# Engineering a Nanobody Against a Copper Amine Oxidase-like Domain

The target is the copper amine oxidase-like N-terminal domain-containing protein from Lentisphaera, and the binder is a nanobody. Both are numbered sequentially along the chain shown.

Target sequence: MRKNILIFALLSALSFSCINTPANLKNEEGQYVARNGKVIVHLDKQATDLFYPSLKYLADDLGAQITYSSKTKLAMQGKLDKGYEVSIELEQKLKSVCEVRVYSSRHKKPNDILSNQVISELLPLLQ

Starting binder sequence, the first parent sequence: DVQLQASGGGSVQAGGSLRLSCVASQNVLTNGLAGWYRQVPGSQRERVALIIASFTFYAGSVEGRFTISRDNAKNSIYLQMNNLKPEDSAVYYCRALKGRTYWGQGTQVTVSS

Predicted starting complex, target first:
């Protein structure tokens, strides 16, 4: 059984071990796999190109009140009612690979389900 | 082409209720981000209620009085508006986000004191 291929086969980080994936993990129901409120996906994009589309999603589409944004740090955070918060971070991992991290919480407790839904809405907008 | 049809607006006395409906001609209102917005002439369109999957979010001015809901089988969303106030008078628009934004044409709500 090749769990490493299915879960986290990384291209360049494991070139010495020949399997590379910062896998865009989904469960059996086709939902992204958040852990402790965070979901991490990788895109063949430049992180700097994804900043404003991500911010637009958070502010305009999700309707969050932006409480933090920094184009230098490639990070943003917004608040929603009922104690929900959503954060998006972007990081250039390889020359062609951007890591997108979504974190959601309710009253400071991690919320996996919201993070899964946010990334599902966000990714089509970034590609 | 995708079309959103909003309906259910009308005139009502303050304290009354209305139920708005929005149906899409194609599958753009299921499971994704959808919502209700309103606009008074001369003002920007404002978000009233949002649904993403099973999560619901509301503007503070309508919290506790309005309820957004979704029926995936009917490709529809609804806005139940209770305890209506004159300041709720506006044109109400439904919106769907599925790869791009889709807007309905709006339905007028008028609340008289």
């Amino acid at each position: 059984m090749r769990k490493n291929i299915l879960i986290f086969a990384l291209l360049s980080a494991l070139s010495f071990s020949c399997i590379n994936t910062p896998a865009n993990l989904k469960n059996e129901e086709g939902q992204y796999v958040a852990r402790n409120g965070k979901v991490i996906v990788h895109l063949d994009k430049q992180a700097t190109d994804l900043f404003y589309p991500s911010l637009k999603y958070l502010a305009d589409d999700l309707g969050a009140q932006i409480t933090y944004s920094s184009k230098t740090k490639l990070a943003m955070q917004g608040k929603l009612d009922k104690g929900y918060e959503v954060s998006i971070e972007l990081e250039q991992k390889l020359k062609s690979v951007c890591e997108v991290r979504v974190y959601s919480s309710r009253h400071k407790k991690p919320n996996d389900i919201l993070s899964n839904q946010v990334i599902s809405e966000l990714l089509p907008l970034l590609q | 082409d995708v079309q959103l049809q909003a309906s259910g607006g009308g005139s009502v006395q303050a304290g009354g209720s209305l139920r708005l409906s929005c149906v899409a001609s194609q599958n753009v209102l299921t499971n994704g981000l959808a919502g209700w917005y309103r606009q008074v002439p001369g003002s920007q369109r404002e978000r009233v209620a949002l649904i993403i999957a099973s999560f619901t979010f509301y503007a503070g001015s309508v919290e506790g009085r309005f309820t957004i809901s979704r029926d995936n089988a009917k490709n529809s969303i609804y806005l139940q508006m209770n305890n209506l106030k004159p300041e709720d008078s506006a044109v109400y628009y439904c919106r769907a986000l599925k790869g791009r934004t889709y807007w309905g044409q709006g339905t007028q709500v008028t609340v008289s004191s």

Every structure and every change in binding described here was computed by a model that scores predicted interfaces; none was measured.

## Trial 1: Ile52 to Thr

With Ile52 to Thr made, the binder was predicted to bind the target far worse. Ile52 lies in CDR2, where it packed against the target's Leu62, Gln117 and Glu121. The model found no settled placement for Thr52, so its contacts are unknown. Threonine is smaller and less greasy than isoleucine, and may have covered Leu62 less well in this sequence. The parent sequence was kept.

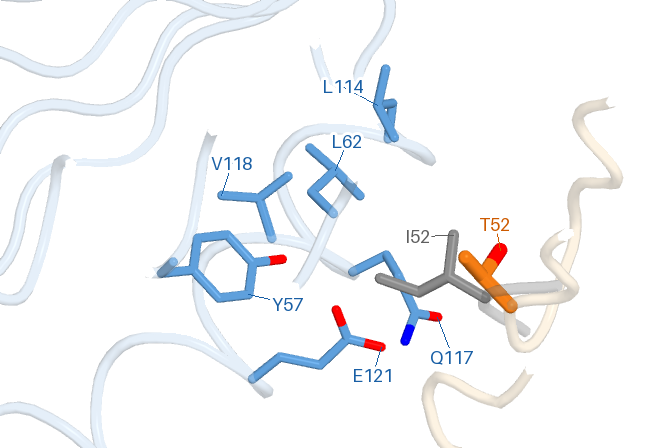
Close-up of Ile52 to Thr, with the old side chain in gray, the new one in orange and target residues, including Leu62, Gln117 and Glu121, in blue. Throughout, dashed lines are the polar contacts of just the one model drawn; the text counts only contacts that most of the models share.

## Trial 2: Asn31 to Gly

The Asn31 to Gly variant, set against the parent sequence, was predicted to be a roughly equivalent binder of the target. Asn31, in CDR1, had only a marginal contact with the target's Gln117. Gly31 made a hydrogen bond to Gln117 through its own backbone. Glycine has no side chain to offer, so the asparagine side chain was probably contributing little here. The substitution was not carried forward.

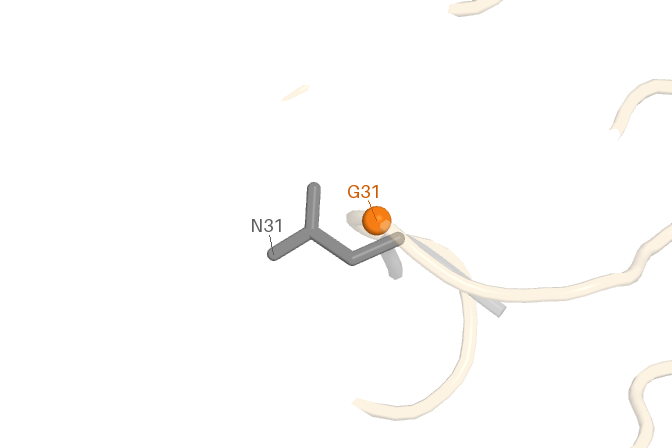
Close-up of Asn31 to Gly, with no target residue near enough to be drawn.

## Trial 3: Leu33 to Tyr, Thr56 to Val and Tyr58 to Leu

For the variant combining Leu33 to Tyr, Thr56 to Val and Tyr58 to Leu, predicted binding to the target deteriorated greatly. In CDR1, Leu33 had packed on the target's Asp61, Leu62 and Glu121, with a backbone hydrogen bond to Glu121. In CDR2, Thr56 had bonded to Lys82 through both backbone and side chain, and Tyr58 to Asp81 through its backbone. None of the three replacements was placed with confidence. Valine cannot replace threonine's side-chain hydrogen bond, which may have contributed, but the trial does not separate the three effects. The parent sequence stood.

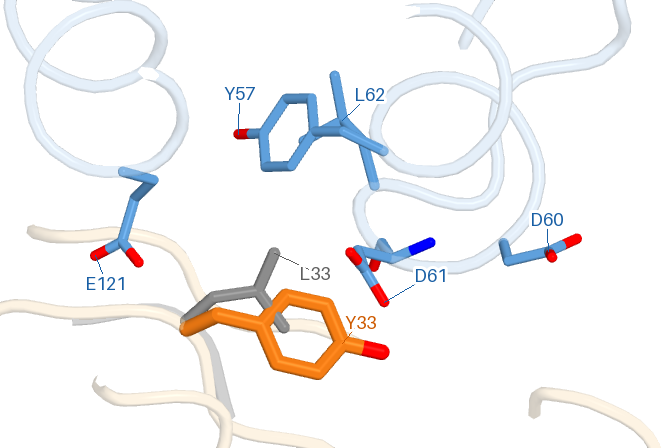
Close-up of Leu33 to Tyr, laid onto the earlier design's pose, near the target's Asp61, Leu62 and Glu121.

## Trial 4: Lys98 to Arg

With Lys98 to Arg made, the binder was predicted to bind the target about equally well. Residue 98 is in CDR3, and neither the lysine nor the arginine held a steady contact with the target. Both side chains are long and positively charged, so a small effect is unsurprising. The parent sequence kept its lysine.

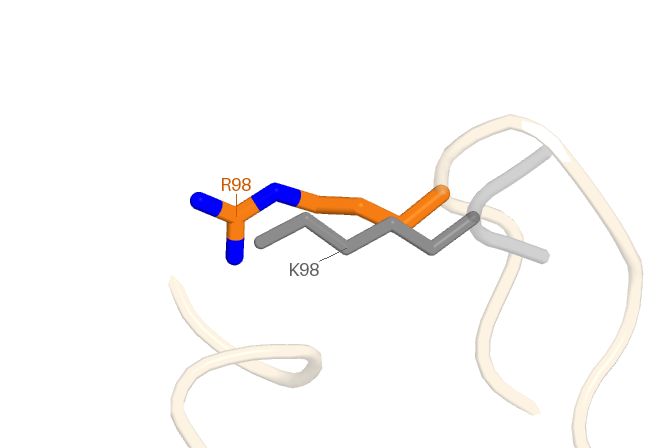
Close-up of Lys98 to Arg, with no target residue near enough to be drawn.

## Trial 5: Tyr58 to Arg

The Tyr58 to Arg variant, set against the parent sequence, was predicted to be a weaker binder of the target. Tyr58, in CDR2, had made a backbone hydrogen bond to the target's Asp81. That bond was absent with Arg58, whose positive charge now lay near the target's Lys82, also positive. Repulsion between these like charges probably added to the cost of the lost bond. The substitution was dropped.

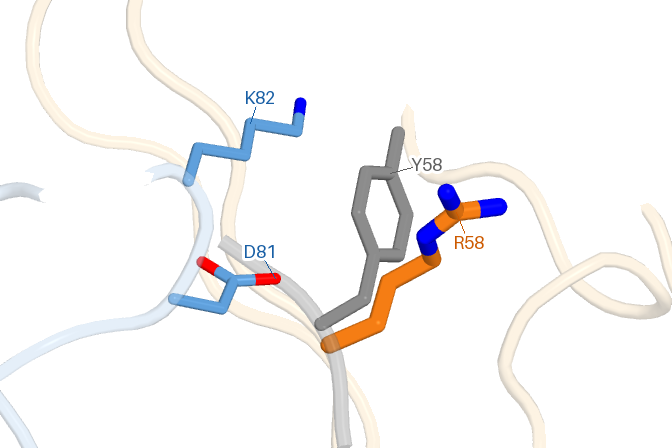
Close-up of Tyr58 to Arg beside the target's Asp81 and Lys82.

## Trial 6: Gly32 to Asp, Thr56 to Met and Leu97 to Phe

For the variant combining Gly32 to Asp, Thr56 to Met and Leu97 to Phe, predicted binding to the target deteriorated greatly. Gly32, in CDR1, had only grazed the target's Glu121. Thr56 had supplied its two kinds of hydrogen bond to Lys82, and Leu97, in CDR3, had packed on Tyr57, Asp61 and Leu125. No reliable contacts were modelled for the new residues. Asp32 would bring negative charge towards the acidic Glu121, a plausible handicap, though any of the three could be responsible. The parent sequence was unchanged.

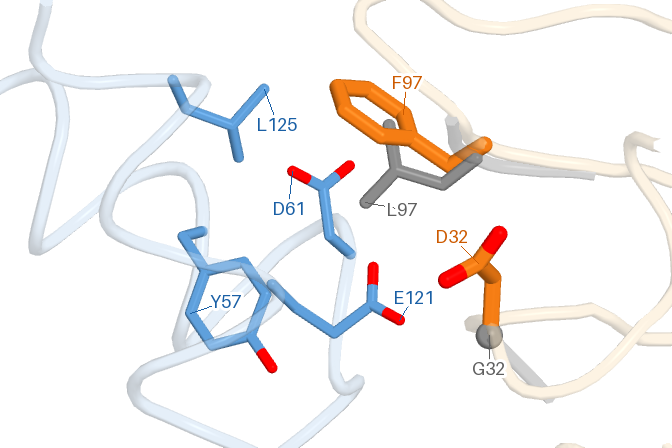
Close-up of Leu97 to Phe and Gly32 to Asp, laid onto the earlier design's pose, near the target's Tyr57, Asp61, Glu121 and Leu125.

## Trial 7: Phe57 to Met

With Phe57 to Met made, the binder was predicted to bind the target far worse. Phe57, in CDR2, had packed on the target's Leu80, Asp81 and Tyr84. Met57 received no trustworthy placement. Methionine is greasy but not aromatic, so the likeliest loss is that of the phenyl ring against this patch. As the only substitution made, it accounts for the whole predicted drop. Phe57 was retained.

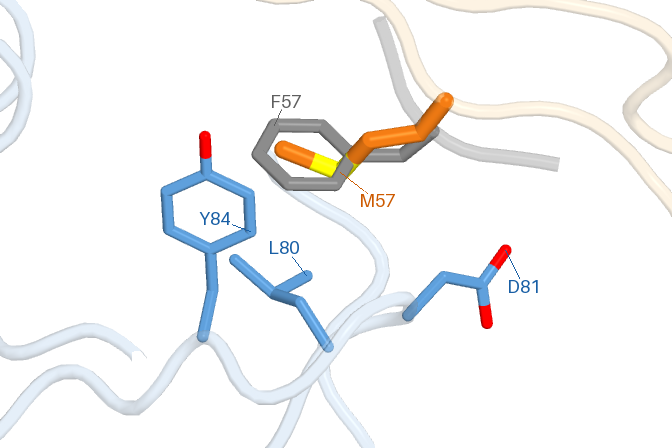
Close-up of Phe57 to Met beside the target's Leu80, Asp81 and Tyr84.

## Trial 8: Leu29 to Phe, Ile52 to Thr and Phe55 to Ile

The variant combining Leu29 to Phe, Ile52 to Thr and Phe55 to Ile, set against the parent sequence, was predicted to be a stronger binder of the target. Residue 29, in CDR1, had no steady contact before or after. In CDR2, Ile55 packed on the same target residues as Phe55 had: Tyr84, Ile113 and Leu114. Thr52 exchanged the packing of Ile52 for hydrogen bonds to Gln117 and Glu121, while Leu33 lost its backbone bond to Glu121. Threonine's hydroxyl suits these polar partners, which may have helped. Yet the same threonine alone had been predicted far worse in trial 1, and the contacts do not explain why its company mattered. All three substitutions entered the new parent sequence.

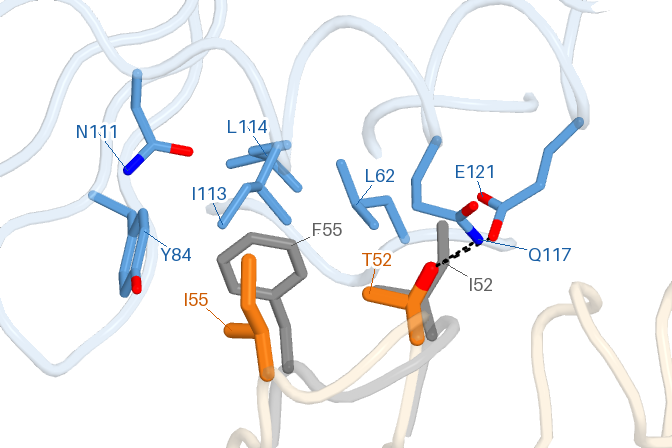
Close-up of Phe55 to Ile and Ile52 to Thr, near the target's Leu62, Tyr84, Ile113, Leu114, Gln117 and Glu121.

## Trial 9: Phe57 to Tyr, Arg95 to Met and Leu97 to Gln

For the variant combining Phe57 to Tyr, Arg95 to Met and Leu97 to Gln, predicted binding to the target deteriorated greatly. Phe57 had packed on the target's Leu80, Asp81 and Tyr84, and Leu97 on Tyr57, Asp61 and Leu125. Arg95, in CDR3, had formed a salt bridge with Asp61. The new residues had no dependable pose. Methionine is uncharged and cannot form that salt bridge, a probable part of the loss, but the three effects remain entangled. The parent sequence was kept.

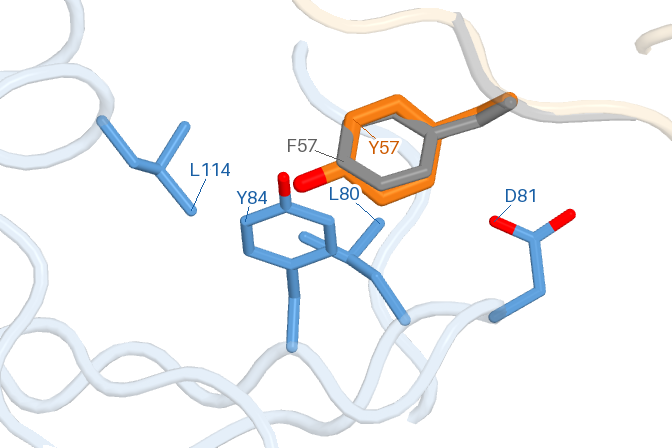
Close-up of Phe57 to Tyr, laid onto the earlier design's pose, near the target's Leu80, Asp81, Tyr84 and Leu114.

## Trial 10: Asn31 to His, Thr56 to Arg and Leu97 to Tyr

With Asn31 to His, Thr56 to Arg and Leu97 to Tyr made together, the binder was predicted to bind the target far worse. Asn31 had touched the target's Gln31 and Gln117 only lightly. Thr56 had held Lys82 by hydrogen bonds, and Leu97 had packed on Tyr57, Asp61 and Leu125. The replacements could not be placed reliably. Arg56 would set positive charge near the positive Lys82, which may have hurt, although no single substitution can be blamed. None was carried forward.

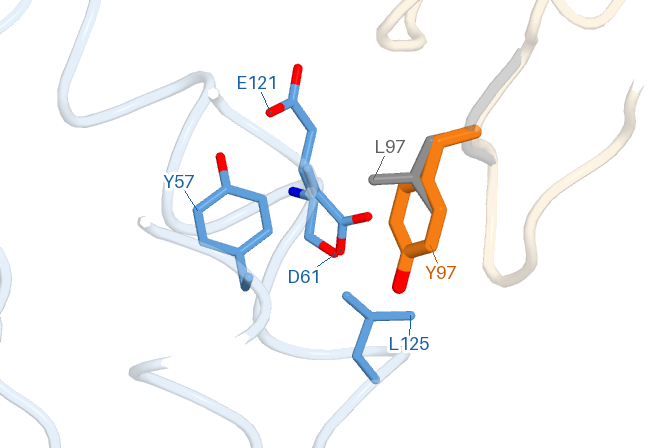
Close-up of Leu97 to Tyr, laid onto the earlier design's pose, near the target's Tyr57, Asp61, Glu121 and Leu125.

## Trial 11: Leu33 to Asn, Thr52 to Arg and Ile55 to Glu

The variant combining Leu33 to Asn, Thr52 to Arg and Ile55 to Glu, set against the parent sequence, was predicted to be a far weaker binder of the target. Leu33 had packed on the target's Leu62 and Glu121, Thr52 had hydrogen-bonded to Gln117 and Glu121, and Ile55 had packed on Tyr84, Ile113 and Leu114. The model settled on no pose for their successors. A charged glutamate is poorly suited to the greasy Ile113 and Leu114, a possible cause among three. The parent sequence stood.

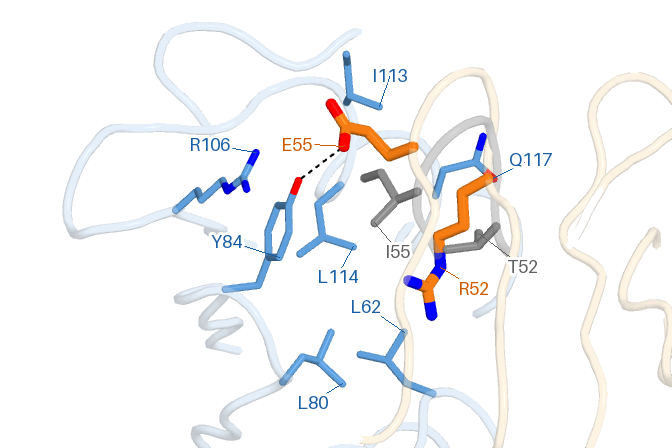
Close-up of Thr52 to Arg and Ile55 to Glu, near the target's Leu62, Tyr84, Ile113, Leu114 and Gln117.

## Trial 12: Ser54 to Asp, Lys98 to Arg and Thr101 to His

For the variant combining Ser54 to Asp, Lys98 to Arg and Thr101 to His, predicted binding to the target improved. Residues 54, in CDR2, and 98 had no steady target contact before or after. In CDR3, Thr101 had barely reached the target's Asp61, whereas His101 hydrogen-bonded to Asp61 and packed on both Asp61 and Leu125. Histidine's larger, polar ring can plausibly do both jobs. Ile55 lost its packing on Ile113. Arginine at 98 had been neutral alone in an earlier parent, but the shares of Asp54 and His101 were not separated. All three joined the parent sequence.

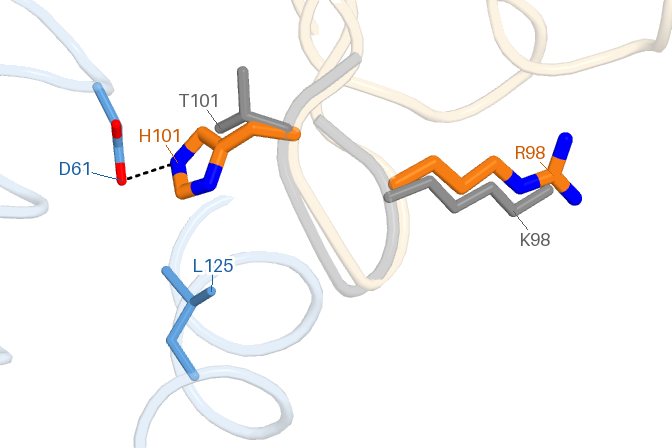
Close-up of Thr101 to His and Lys98 to Arg, near the target's Asp61 and Leu125.

## Trial 13: Asn31 to Gly

With Asn31 to Gly made in this newer parent, the binder was predicted to bind the target about equally well. Asn31 now made a backbone hydrogen bond to the target's Gln117, and Gly31 made the same one. Since the bond comes from the backbone, losing the side chain probably cost little. Asn31 stayed in the parent sequence.

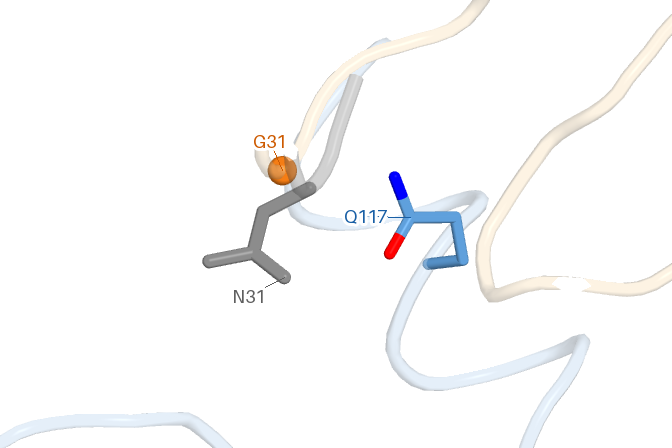
Close-up of Asn31 to Gly beside the target's Gln117.

## Trial 14: Ile55 to Phe, Thr56 to Arg and Leu97 to Ile

The variant combining Ile55 to Phe, Thr56 to Arg and Leu97 to Ile, set against the parent sequence, was predicted to be a far weaker binder of the target. Ile55 had packed on the target's Tyr84 and Leu114, Thr56 had hydrogen-bonded to Lys82, and Leu97 had packed on Tyr57, Asp61 and Leu125. No firm contacts emerged for the new residues. Arginine beside Lys82 again offers a possible charge clash, but the blame cannot be divided. The parent sequence was unchanged.

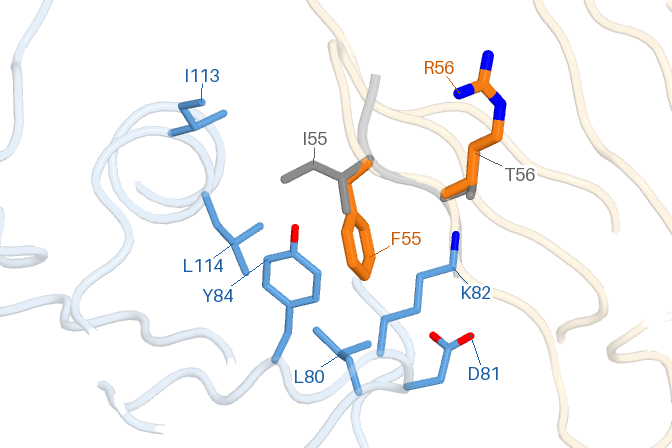
Close-up of Ile55 to Phe and Thr56 to Arg, laid onto the earlier design's pose, near the target's Lys82, Tyr84, Ile113 and Leu114.

## Trial 15: Leu33 to Asn

For the Leu33 to Asn variant, predicted binding to the target improved. Leu33 had packed on the target's Leu62 and Glu121. The side chain of Asn33 instead hydrogen-bonded to the backbone of Asp61 and to Glu121, while still packing on Glu121. A polar side chain probably suits these partners better than a greasy one. Elsewhere, the binder's framework Arg47 gained a side-chain hydrogen bond to the backbone of Leu62, and Arg95 lost its packing on Asp61. Asn33 entered the parent sequence.

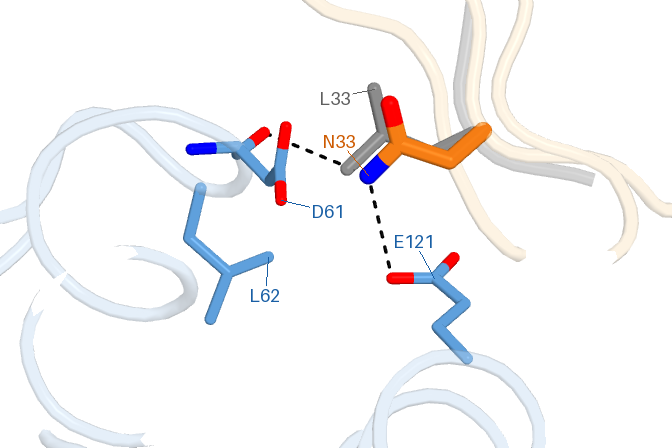
Close-up of Leu33 to Asn beside the target's Asp61, Leu62 and Glu121.

## Trial 16: Asn31 to Pro, Phe57 to Tyr and Tyr58 to Met

With Asn31 to Pro, Phe57 to Tyr and Tyr58 to Met made together, the binder was predicted to bind the target far worse. Pro31 kept the backbone hydrogen bond to the target's Gln117. Phe57 had packed on Leu80, Asp81, Tyr84 and Leu114, but Tyr57 packed only on Gly63. Met58 lost the backbone bond to Asp81, and the binder's Arg47 shifted from Leu62 and Gly63 towards Ala59 and Asp60. Losing Phe57's greasy contacts was probably costly, though the trial does not isolate it. The parent sequence was kept.

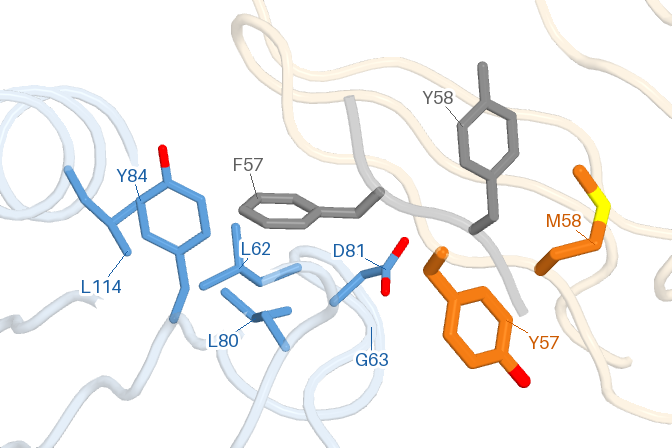
Close-up of Phe57 to Tyr and Tyr58 to Met, near the target's Gly63, Leu80, Asp81, Tyr84 and Leu114.

## Trial 17: Thr52 to Ser

The Thr52 to Ser variant, set against the parent sequence, was predicted to be a weaker binder of the target. Ser52 preserved the hydrogen bonds to the target's Gln117 and Glu121 but not the packing on Gln117. Asn33 also lost its bond to the backbone of Asp61. Serine lacks threonine's methyl group, which probably accounts for the missing packing. Thr52 was retained.

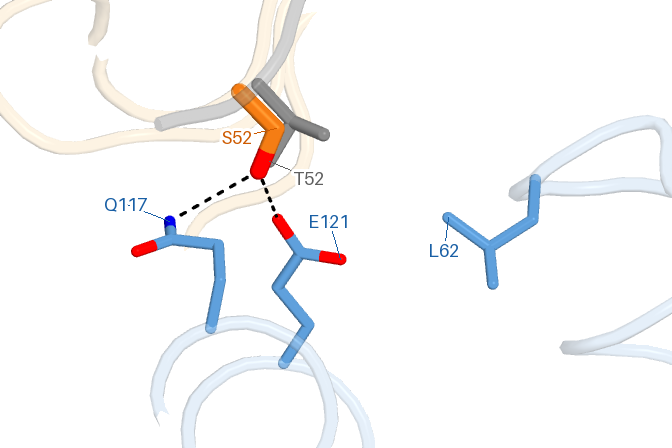
Close-up of Thr52 to Ser beside the target's Leu62, Gln117 and Glu121.

## Trial 18: Thr52 to Arg, Ala53 to Gly and His101 to Thr

For the variant combining Thr52 to Arg, Ala53 to Gly and His101 to Thr, predicted binding to the target deteriorated greatly. Thr52 had hydrogen-bonded to the target's Gln117 and Glu121 and packed on Gln117, as had its CDR2 neighbor Ala53. His101 had bonded to Asp61 and packed on Asp61 and Leu125. None of the replacements had a credible pose. Arginine is much bulkier than threonine and may not have fitted, but the three changes cannot be told apart. The parent sequence stood.

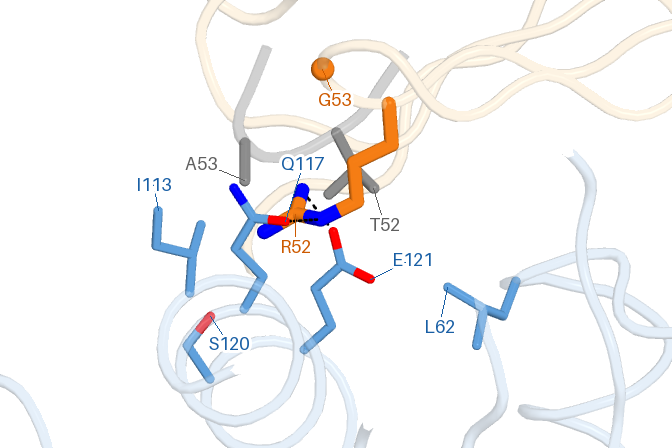
Close-up of Thr52 to Arg and Ala53 to Gly, near the target's Leu62, Gln117 and Glu121.

## The Final Design

The best design overall was the parent sequence established in trial 15. It carries Phe29, Asn33, Thr52, Asp54, Ile55, Arg98 and His101, and was predicted to bind far better than the starting sequence.

Final binder sequence: DVQLQASGGGSVQAGGSLRLSCVASQNVFTNGNAGWYRQVPGSQRERVALITADITFYAGSVEGRFTISRDNAKNSIYLQMNNLKPEDSAVYYCRALRGRHYWGQGTQVTVSS

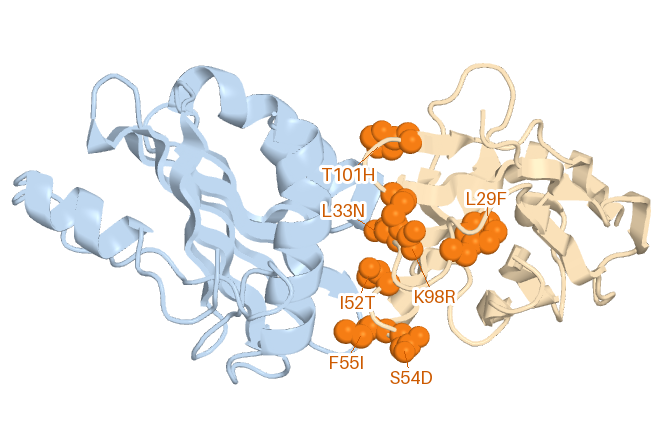
The whole final complex, with the target in pale blue, the binder in pale orange and the side chains that differ from the start as orange spheres.

## What This Target Wants from a Binder

The predictions favor a greasy aromatic at position 57, against the target's Leu80, Tyr84 and Leu114. Methionine alone was costly there, and tyrosine appeared only in groups that fared badly. Beside it, Ile55 suits Tyr84 and Leu114, although its benefit was never isolated.

Near Asp61, Gln117 and Glu121, they favor compact polar side chains. Asn33 has the clearest support, having improved predicted binding alone. Thr52 was preferred to serine in the later parent, but its value depends on context, since it did badly alone in the starting sequence. Arginine at 52 appeared only in failing groups.

At the CDR3 end, the favored set is Arg95 for its salt bridge with Asp61, Leu97 for packing on Tyr57 and Leu125, and His101 for contacts with Asp61 and Leu125. Support for each is indirect, because they were changed only in groups.

Around Lys82 and Asp81, the predictions favor keeping Thr56 and Tyr58 and avoiding added positive charge. Arginine at 58 was unfavorable alone; at 56 it was tried only in groups. Position 31 is more forgiving: glycine was neutral twice, consistent with a contact made by the backbone.